# Designing a minibinder against tunicamycin resistance protein

A binder that covers a mixed surface has to bury hydrocarbon while finding partners for the polar groups it shields from water. The site on tunicamycin resistance protein, from Eubacteriales, posed this problem: its helices and loops set hydrophobic side chains among charges, amides and exposed backbone.

Target sequence: MIYWINGAYGVGKSTVAEQLRAKLPKAHIFDAEEVGNAVRDNYPEECKHSIIFEGYPLWRELNCKLLKDICSKYDGDIIVPMTLVLDVSYTEIIQRLTDGGISVGYVILDGDRQTIHDRIIKRGEDEECWCMNNIQTCLDAQCGDMRAEHINTVGRTPGEIADEIIKRFESL

The starting binder was a helical protein of 69 residues: MSEEREEKIREDIARIIDEFVEAAEKRGIDEIPLDDIKLLVLFQAPPDEKDVYKEIFEELAEEYEEARQ

Structure prediction before any mutation:
């Protein structure tokens, strides 16, 4: 199945994804940001109209197609640590995968502004970076999303979070 | 905030709306979620102007909805 690990930039999605990979018998981490880099880096500057990868229709399409192809060939789990905030991304990626018969565990890691702020600083990023400036915008976009399983991250280890993710989707 | 700065913000937001709508039309998408465009606008906005961008977006979104009736 696919585990899609959503959450604000800096909430710890990659760390949770690594814990999931270590705990699942056969799992592969899919890097949707590398797909984004491939799409955006090949556009001339005048064609770069979105600051987030989700704003590019081709990015949404390529992720969905690539995940479908992998799932047709690979019998292990796929872990996708990637921020999604747009409804069109849910429709064109998550819903399209499930409509195609692929099981998707769709998770939002809930954090708080201060914890995310401190994590971004520990990564060596500057207090004025784009991720830092947009923590609250992401949290506000995701807090009411009833399509996802919400998992609190505050005061919990990545291993505890990964264990809860596995438990919530064990009957899927 | 100067009238000149406000007008530039309005132009930026109108351009974001137009680009998203054009991309959706080329893909044959009939309904464009204005909430998605709002998020794109907020991510574009400088951190100290996000509230102003939000207010101007809501004004332009209302005009867009009225034009479609």
């Amino acid at each position: 199945m696919i585990y899609w690990i959503n959450g604000a930039y800096g909430v710890g999605k990659s760390t949770v994804a690594e814990q999931l990979r270590a705990k699942l018998p056969k799992a592969h981490i899919f890097d949707a940001e590398e797909v984004g880099n491939a799409v955006r880096d090949n556009y001339p500057e005048e064609c770069k109209h979105s600051i987030i990868f989700e704003g590019y229709p081709l990015w949404r399409e390529l992720n969905c197609k690539l995940l479908k192809d992998i799932c047709s060939k690979y019998d292990g789990d796929i872990i996708v640590p990637m921020t999604l905030v747009l409804d069109v991304s849910y429709t064109e990626i998550i819903q399209r995968l499930t409509d195609g018969g692929i099981s998707v565990g769709y998770v939002i890691l809930d954090g708080d502004r201060q914890t995310i702020h401190d994590r971004i600083i520990k990564r060596g990023e500057d207090e004025e970076c784009w991720c830092m400036n947009n923590i609250q915008t992401c949290l506000d976009a995701q807090c009411g999303d009833m399509r996802a399983e919400h998992i609190n991250t505050v005061g919990r280890t990545p291993g505890e979070i990964a264990d809860e993710i596995i438990k919530r989707f064990e009957s899927l | 905030m100067s009238e000149e700065r406000e007008e530039k913000i309005r132009e930026d937001i109108a351009r974001i709306i137009d680009e998203f709508v054009e991309a959706a039309e080329k893909r044959g998408i009939d309904e464009i979620p204005l909430d998605d465009i709002k998020l794109l606008v907020l991510f574009q906005a400088p951190p100290d102007e996000k509230d102003v961008y939000k207010e101007i977006f809501e004004e332009l979104a209302e005009e867009y909805e009225e034009a479609r009736q």

Every structure and binding outcome here was computed, and none was measured. Each step applied mutations to the working design, the best binder up to that point, and was judged against it.

## The central helix and its flanks

Step 1 combined Asp35→Arg and Gln44→Asn in the binder's second helix. Asp35 had no persistent partner, and Gln44 only grazed target Ile51. With these mutations, predicted affinity held about level, and the working design stayed unchanged. Arg35 formed a salt bridge with target Asp87 and hydrogen bonds to the backbone of Val85 and Ala141, while Asn44 remained marginal. The contacts did not explain the lack of gain.

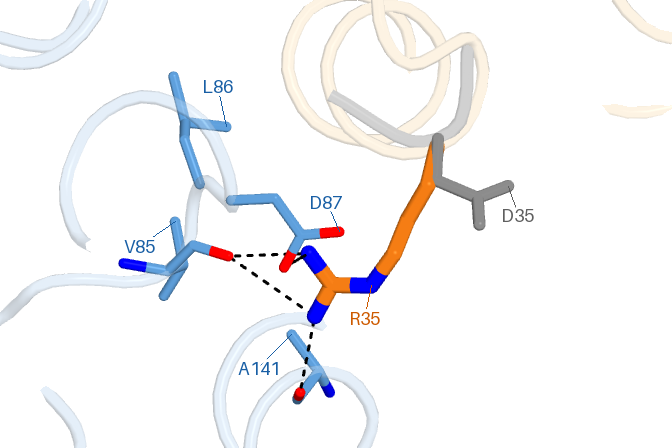
Asp35→Arg near target Val85, Leu86, Asp87 and Ala141, with the old side chain gray, the new one orange and target residues blue. The close-ups each come from a single predicted structure, whose polar contacts are dashed; the text counts only contacts that most of the models share.

Step 2 tested Arg27→Met in the first helix and Lys50→Leu in the third. Arg27 had rested on target Pro57 and paired with Glu61 and Glu92, close to the like charges of Arg60 and Arg96. Lys50 had hydrogen-bonded to target Asn134. According to the prediction, the variant bound worse, and it was dropped. Met27 only leaned on Glu92, and Leu50 found no lasting partner. Nonpolar side chains could not replace the polar interactions, and either loss may have mattered.

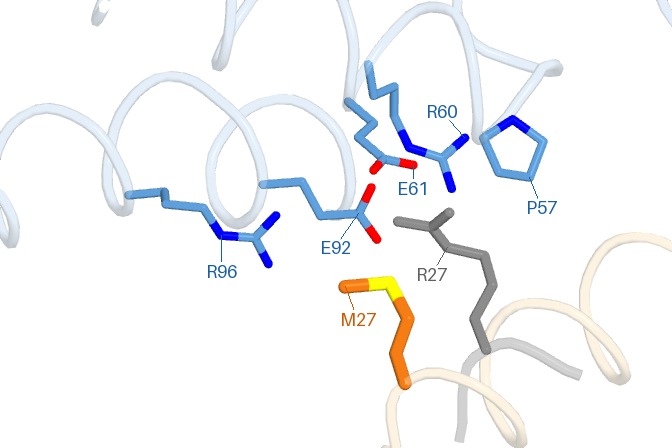
Arg27→Met with target Pro57, Arg60, Glu61, Glu92 and Arg96.

Step 3 introduced Leu40→Val in the second helix, together with Lys50→Arg. Leu40 had lain against target Ile52 and Leu86, and Lys50 had bonded to Asn134. The pair favored binding in the model and entered the working design. Val40 kept both hydrophobic partners, while Arg50 hydrogen-bonded to Asn134, Thr137 and the backbone of Asn133. In the first helix, Ile16 and Glu19 now met target His49, and Phe20 met Gly55. Arginine's broad guanidinium group probably suited the polar patch, and the smaller valine may have let the helices settle closer, but their contributions were not separated.

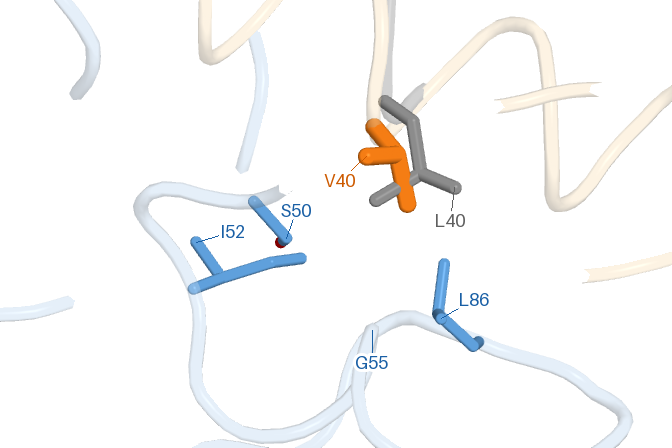
Leu40→Val among target Ser50, Ile52, Gly55 and Leu86.

Step 4 paired Arg15→Glu in the first helix with the reversal Val40→Leu. Arg15 had brushed target Glu46, Lys48 and His49, and Val40 had touched Ile52 and Leu86. The variant was predicted to bind far more loosely and was discarded. Glu15 made no stable contact. Leu40 additionally reached Gly55, but binder Phe20 lost Gly55 and Leu86, and Ile16 lost His49. Leucine may have crowded out the first helix, although a new negative charge near Glu46 could also have hurt.

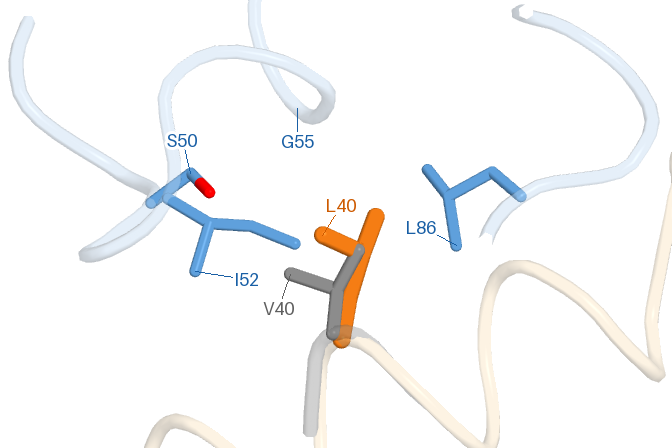
Val40→Leu among target Ser50, Ile52, Gly55 and Leu86.

## The first helix and the target's loops

Step 5 made Glu19→Arg and Arg27→Tyr. Glu19 had rested on target His49, and Arg27 had formed a salt bridge with Glu92. The variant fell far below the working design in predicted binding and was not kept. Arg19 still touched His49, whereas Tyr27 lay on Pro57 with no charge to offer Glu92. Binder Ile16 lost His49, Phe20 lost Leu86, and Arg50 lost its bond to Thr137, suggesting that the disturbance spread across the interface.

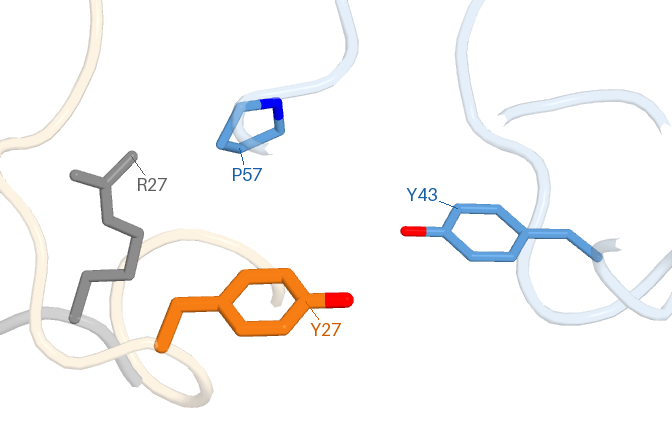
Arg27→Tyr near target Tyr43 and Pro57, with the old binder laid onto the new pose.

Step 6 brought Asp36→His and Gln44→Val into the second helix. Asp36 had nestled against target Leu86, Asp87 and Val88, hydrogen-bonding to the backbone of the latter two despite Asp87's like charge. Gln44 by now touched Ser50 and Ile51 and bonded to the Ile51 backbone. Predicted affinity fell steeply, so neither mutation was retained. No reliable binding pose emerged. A carboxylate is a good acceptor for backbone NH groups, and valine's side chain cannot hydrogen-bond, so both attachments may have failed.

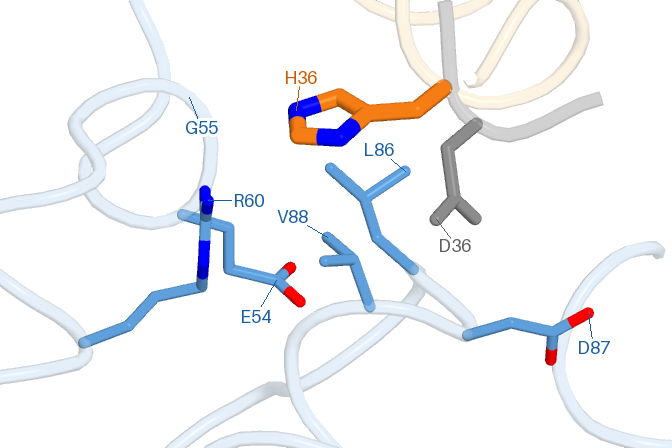
Asp36→His with target residues including Leu86, Asp87 and Val88.

Step 7 tried Ala23→Val and Arg27→Lys in the first helix. Ala23 had touched target Pro57, and Arg27 had paired with Glu92 near Arg96. The modelled variant bound much like the working design, which remained in place. Val23 still met Pro57, and Lys27 preserved the salt bridge. Apparently this edge accepted a little extra bulk and either positive side chain.

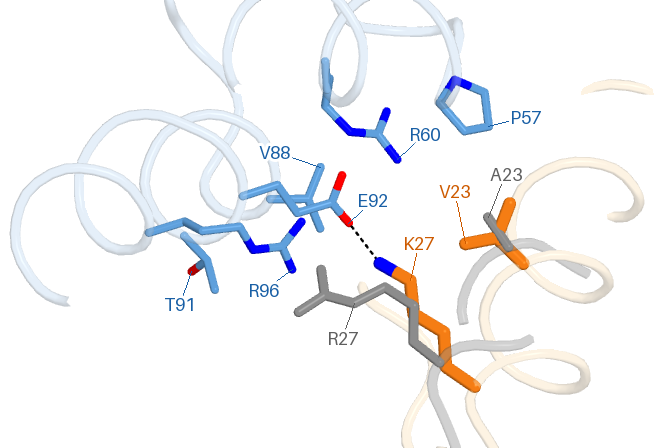
Arg27→Lys and Ala23→Val near target Pro57, Arg60, Glu92 and Arg96.

## Along the second helix

Step 8 combined Asp36→Arg with Gln44→Thr. The old residues had bonded to target backbone, Asp36 at Asp87 and Val88, and Gln44 at Ile51. These mutations strongly disfavored predicted binding and were set aside. The variant had no dependable pose. Arginine might have complemented Asp87's charge, but it could not stand in as a hydrogen-bond acceptor, and threonine may have been too short to reach Ile51.

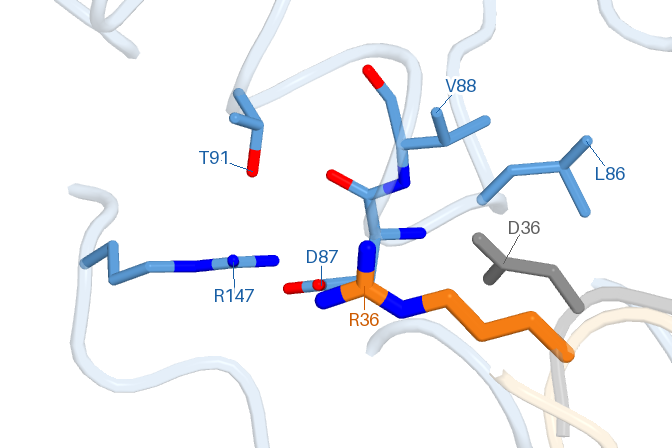
Asp36→Arg near target Leu86, Asp87, Val88 and Arg147, with the variant laid onto the earlier design's pose.

Step 9 tested Arg27→Leu and Phe43→Ala. Arg27 had paired with target Glu92. Phe43 had sat among Ile52, Val85, Trp130, Asn134 and Thr137, with its backbone hydrogen-bonded to Trp130. The variant was expected to bind far more weakly and was abandoned. The model could not place it with confidence. Removing the ring probably left a largely hydrophobic pocket empty, though the salt bridge was sacrificed at the same time.

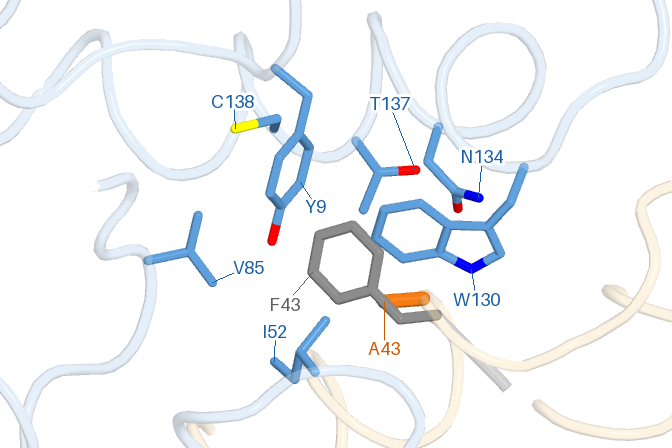
Phe43→Ala among target residues including Ile52, Val85, Trp130 and Asn134, with the variant laid onto the earlier design's pose.

Step 10 returned to Asp35→Arg and Gln44→Asn, now alongside Val40 and Arg50. Asp35 still lacked a partner, while Gln44 touched target Ser50 and bonded to the Ile51 backbone. The variant outperformed the working design in the prediction and replaced it. Arg35 again engaged Asp87 and the backbone of Val85 and Ala141, and binder Leu39 regained Val85. Asn44, marginal in step 1, now hydrogen-bonded to the backbone of both His49 and Ile51. The mutations from step 3 may have brought that loop within reach of the shorter amide. The value of a pair could evidently depend on its background.

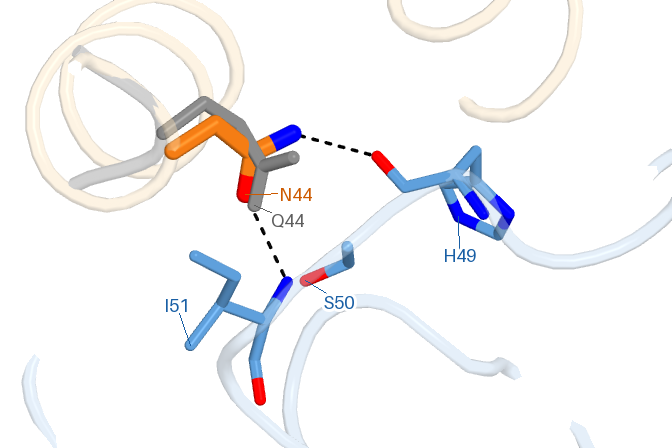
Gln44→Asn beside target His49, Ser50 and Ile51.

## The charged rim and the Asp87 region

Step 11 made Ala23→Glu and, in a binder loop, Ile29→Ala. Ala23 had only skimmed target Pro57 and Arg60, and Ile29 had no regular target contact. Predicted affinity stayed about the same, and the pair was not adopted. Glu23 lay on Pro57 and formed a salt bridge with Arg60, Ala29 stayed uninvolved, and binder Arg27 lost its packing against Glu92. An exposed ion pair often barely repays the cost of displacing water, which may have applied here.

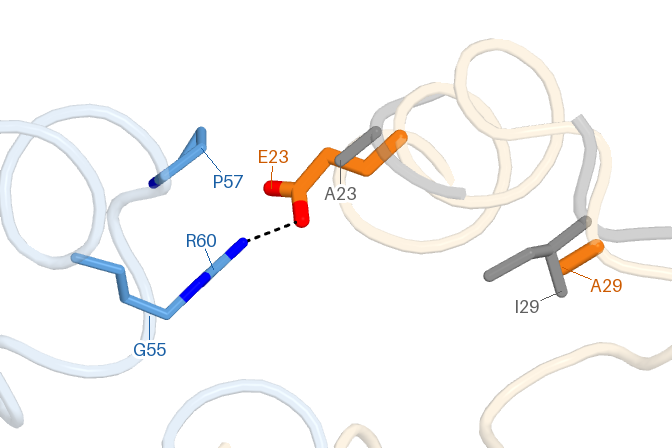
Ala23→Glu and Ile29→Ala, shown with target Gly55, Pro57 and Arg60.

Step 12 changed two neighbors, Arg35→His and Asp36→Met. Arg35 had engaged target Asp87 and the backbone of Val85 and Ala141, and Asp36 had held the backbone of Asp87 and Val88. By the calculation, the variant bound far worse, and it was rejected. No trustworthy pose was found. Histidine is shorter than arginine and usually uncharged, and methionine is a poor acceptor, so this polar network probably came apart.

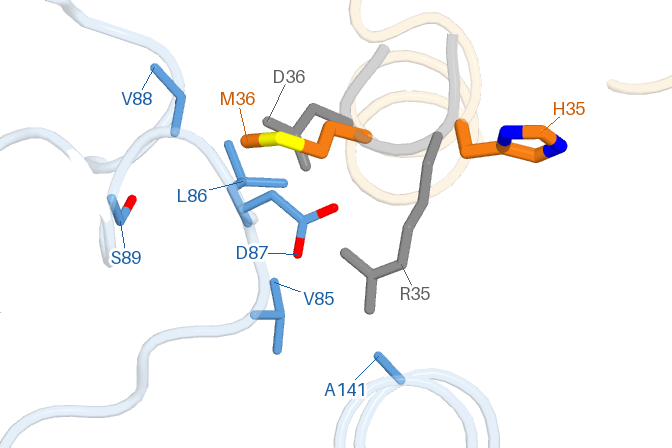
Asp36→Met and Arg35→His near target Val85, Asp87, Val88 and Ala141, with the variant laid onto the earlier design's pose.

Step 13 introduced Arg27→Tyr and Asp36→Tyr. Arg27 had paired with target Glu92, and Asp36 had bonded to the backbone of Asp87 and Val88. The mutations greatly disfavored modelled binding and were not carried forward. The binder's placement became uncertain. Both charges were gone, and a bulky phenol at position 36 probably could not reproduce aspartate's compact geometry.

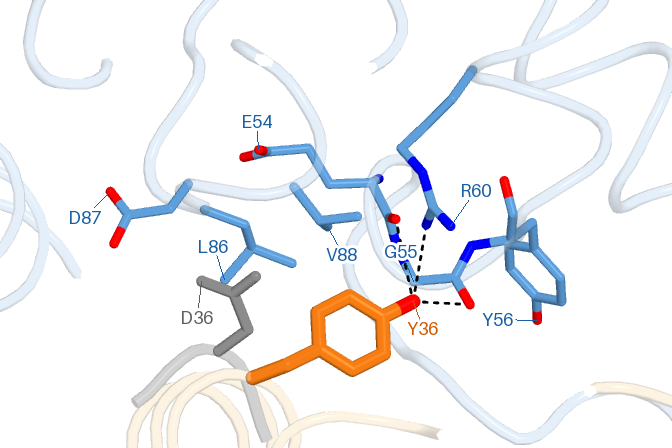
Asp36→Tyr with target residues including Tyr56, Leu86, Asp87 and Val88.

Step 14 combined Glu6→Arg and Ala23→Glu in the first helix. Glu6 had no consistent target partner, and Ala23 lay at the fringe of target Pro57 and Arg60. The variant was predicted to bind about as tightly as the working design, which was retained. Arg6 remained disengaged. Glu23 again touched Pro57, but this time sat near the like charge of Glu92 without bridging to Arg60, suggesting that the bridge in step 11 had been easily lost.

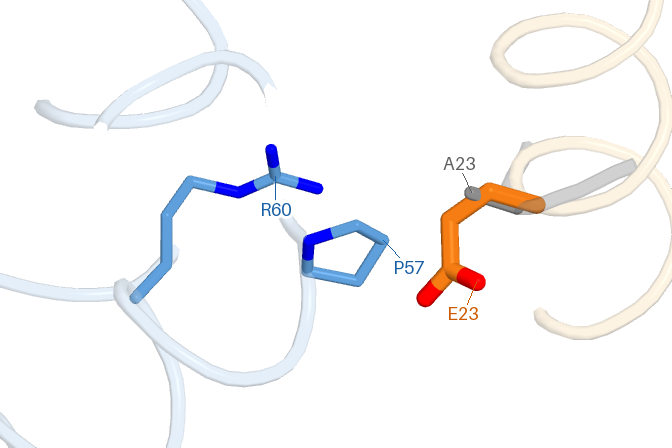
Ala23→Glu beside target Pro57 and Arg60.

Step 15 tested Asp36→Glu and Leu42→Phe in the second helix. Asp36 had touched target Leu86 and bonded to the backbone of Asp87 and Val88, while Leu42 had rested on Thr137. The variant ranked far below the working design in predicted binding and was dropped. Both new residues kept those contacts, although binder Arg35 lost its bond to the Val85 backbone and Arg27 its packing on Glu92. Either larger side chain may have nudged the helix, but the contacts did not fully explain so large a decline.

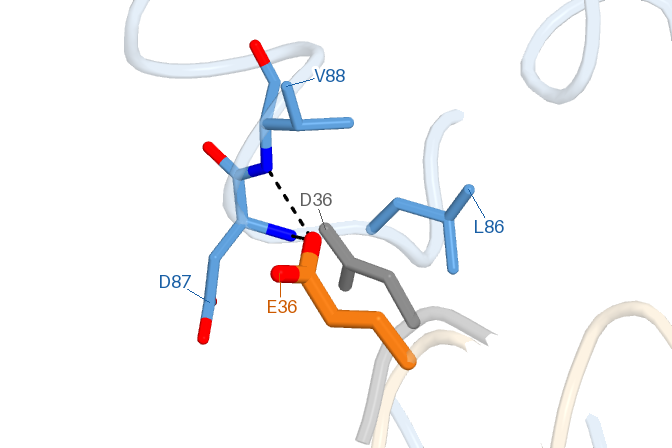
Asp36→Glu beside target Leu86, Asp87 and Val88.

Step 16 paired Arg27→Lys with Asp36→His. Arg27 had formed the salt bridge to target Glu92, and Asp36 the backbone bonds to Asp87 and Val88. Computed affinity fell sharply, leaving the working design unchanged. The variant had no convincing pose. Since Lys27 had been tolerated in step 7, albeit in another background, losing Asp36 was the likelier cause.

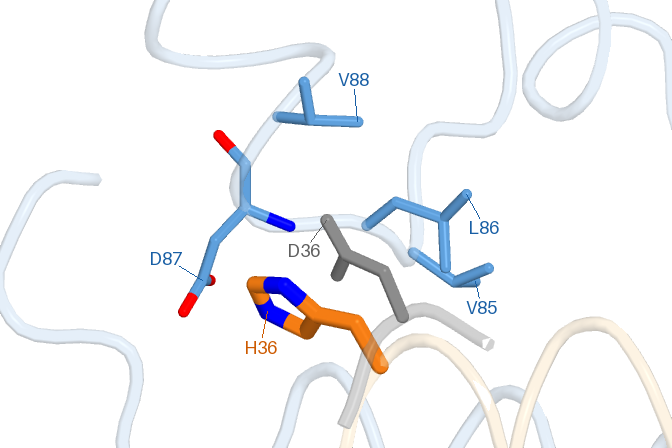
Asp36→His near target Val85, Leu86, Asp87 and Val88.

## The whole interface

The best design came from step 10 and carried Asp35→Arg, Leu40→Val, Gln44→Asn and Lys50→Arg. It was predicted to bind far better than the start, with a confidently modelled interface.

Final sequence: MSEEREEKIREDIARIIDEFVEAAEKRGIDEIPLRDIKLVVLFNAPPDERDVYKEIFEELAEEYEEARQ

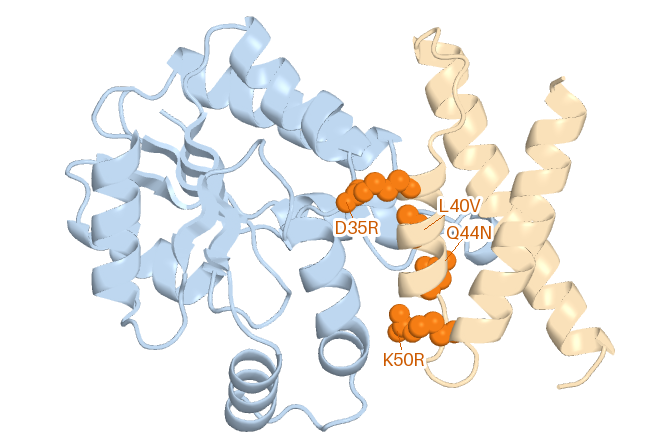
The final complex, with the target pale blue, the binder pale orange and side chains that differed from the start as orange spheres.

The predictions favored a hydrophobic center on the binder's second helix: aromatic Phe43 in the pocket beside target Trp130, Leu39 against Val85, Leu86 and Ala141, compact Val40 against Ile52 and Leu86, and Leu42 on Thr137. From the first helix, Phe20 covered target Gly55 and Leu86, and Ile16 and Glu19 met His49.

Around that center, they favored polar side chains matched to the target's backbone. Binder Asp36 supplied a short acceptor for Asp87 and Val88, and every variant replacing it fared far worse, though each carried a second mutation. Arg35 served target Val85, Asp87 and Ala141, the Asn44 amide served His49 and Ile51, and Arg50 served Asn133, Asn134 and Thr137. A positive charge at binder position 27 suited target Glu92, while the changes at 6, 23 and 29 made little difference.

With the caution that mutations came in pairs, the predictions argued against replacing Asp36, even with glutamate, shrinking Phe43, enlarging positions 40 or 42, reversing the charges at 15 or 19, and putting uncharged side chains at 27 or 50.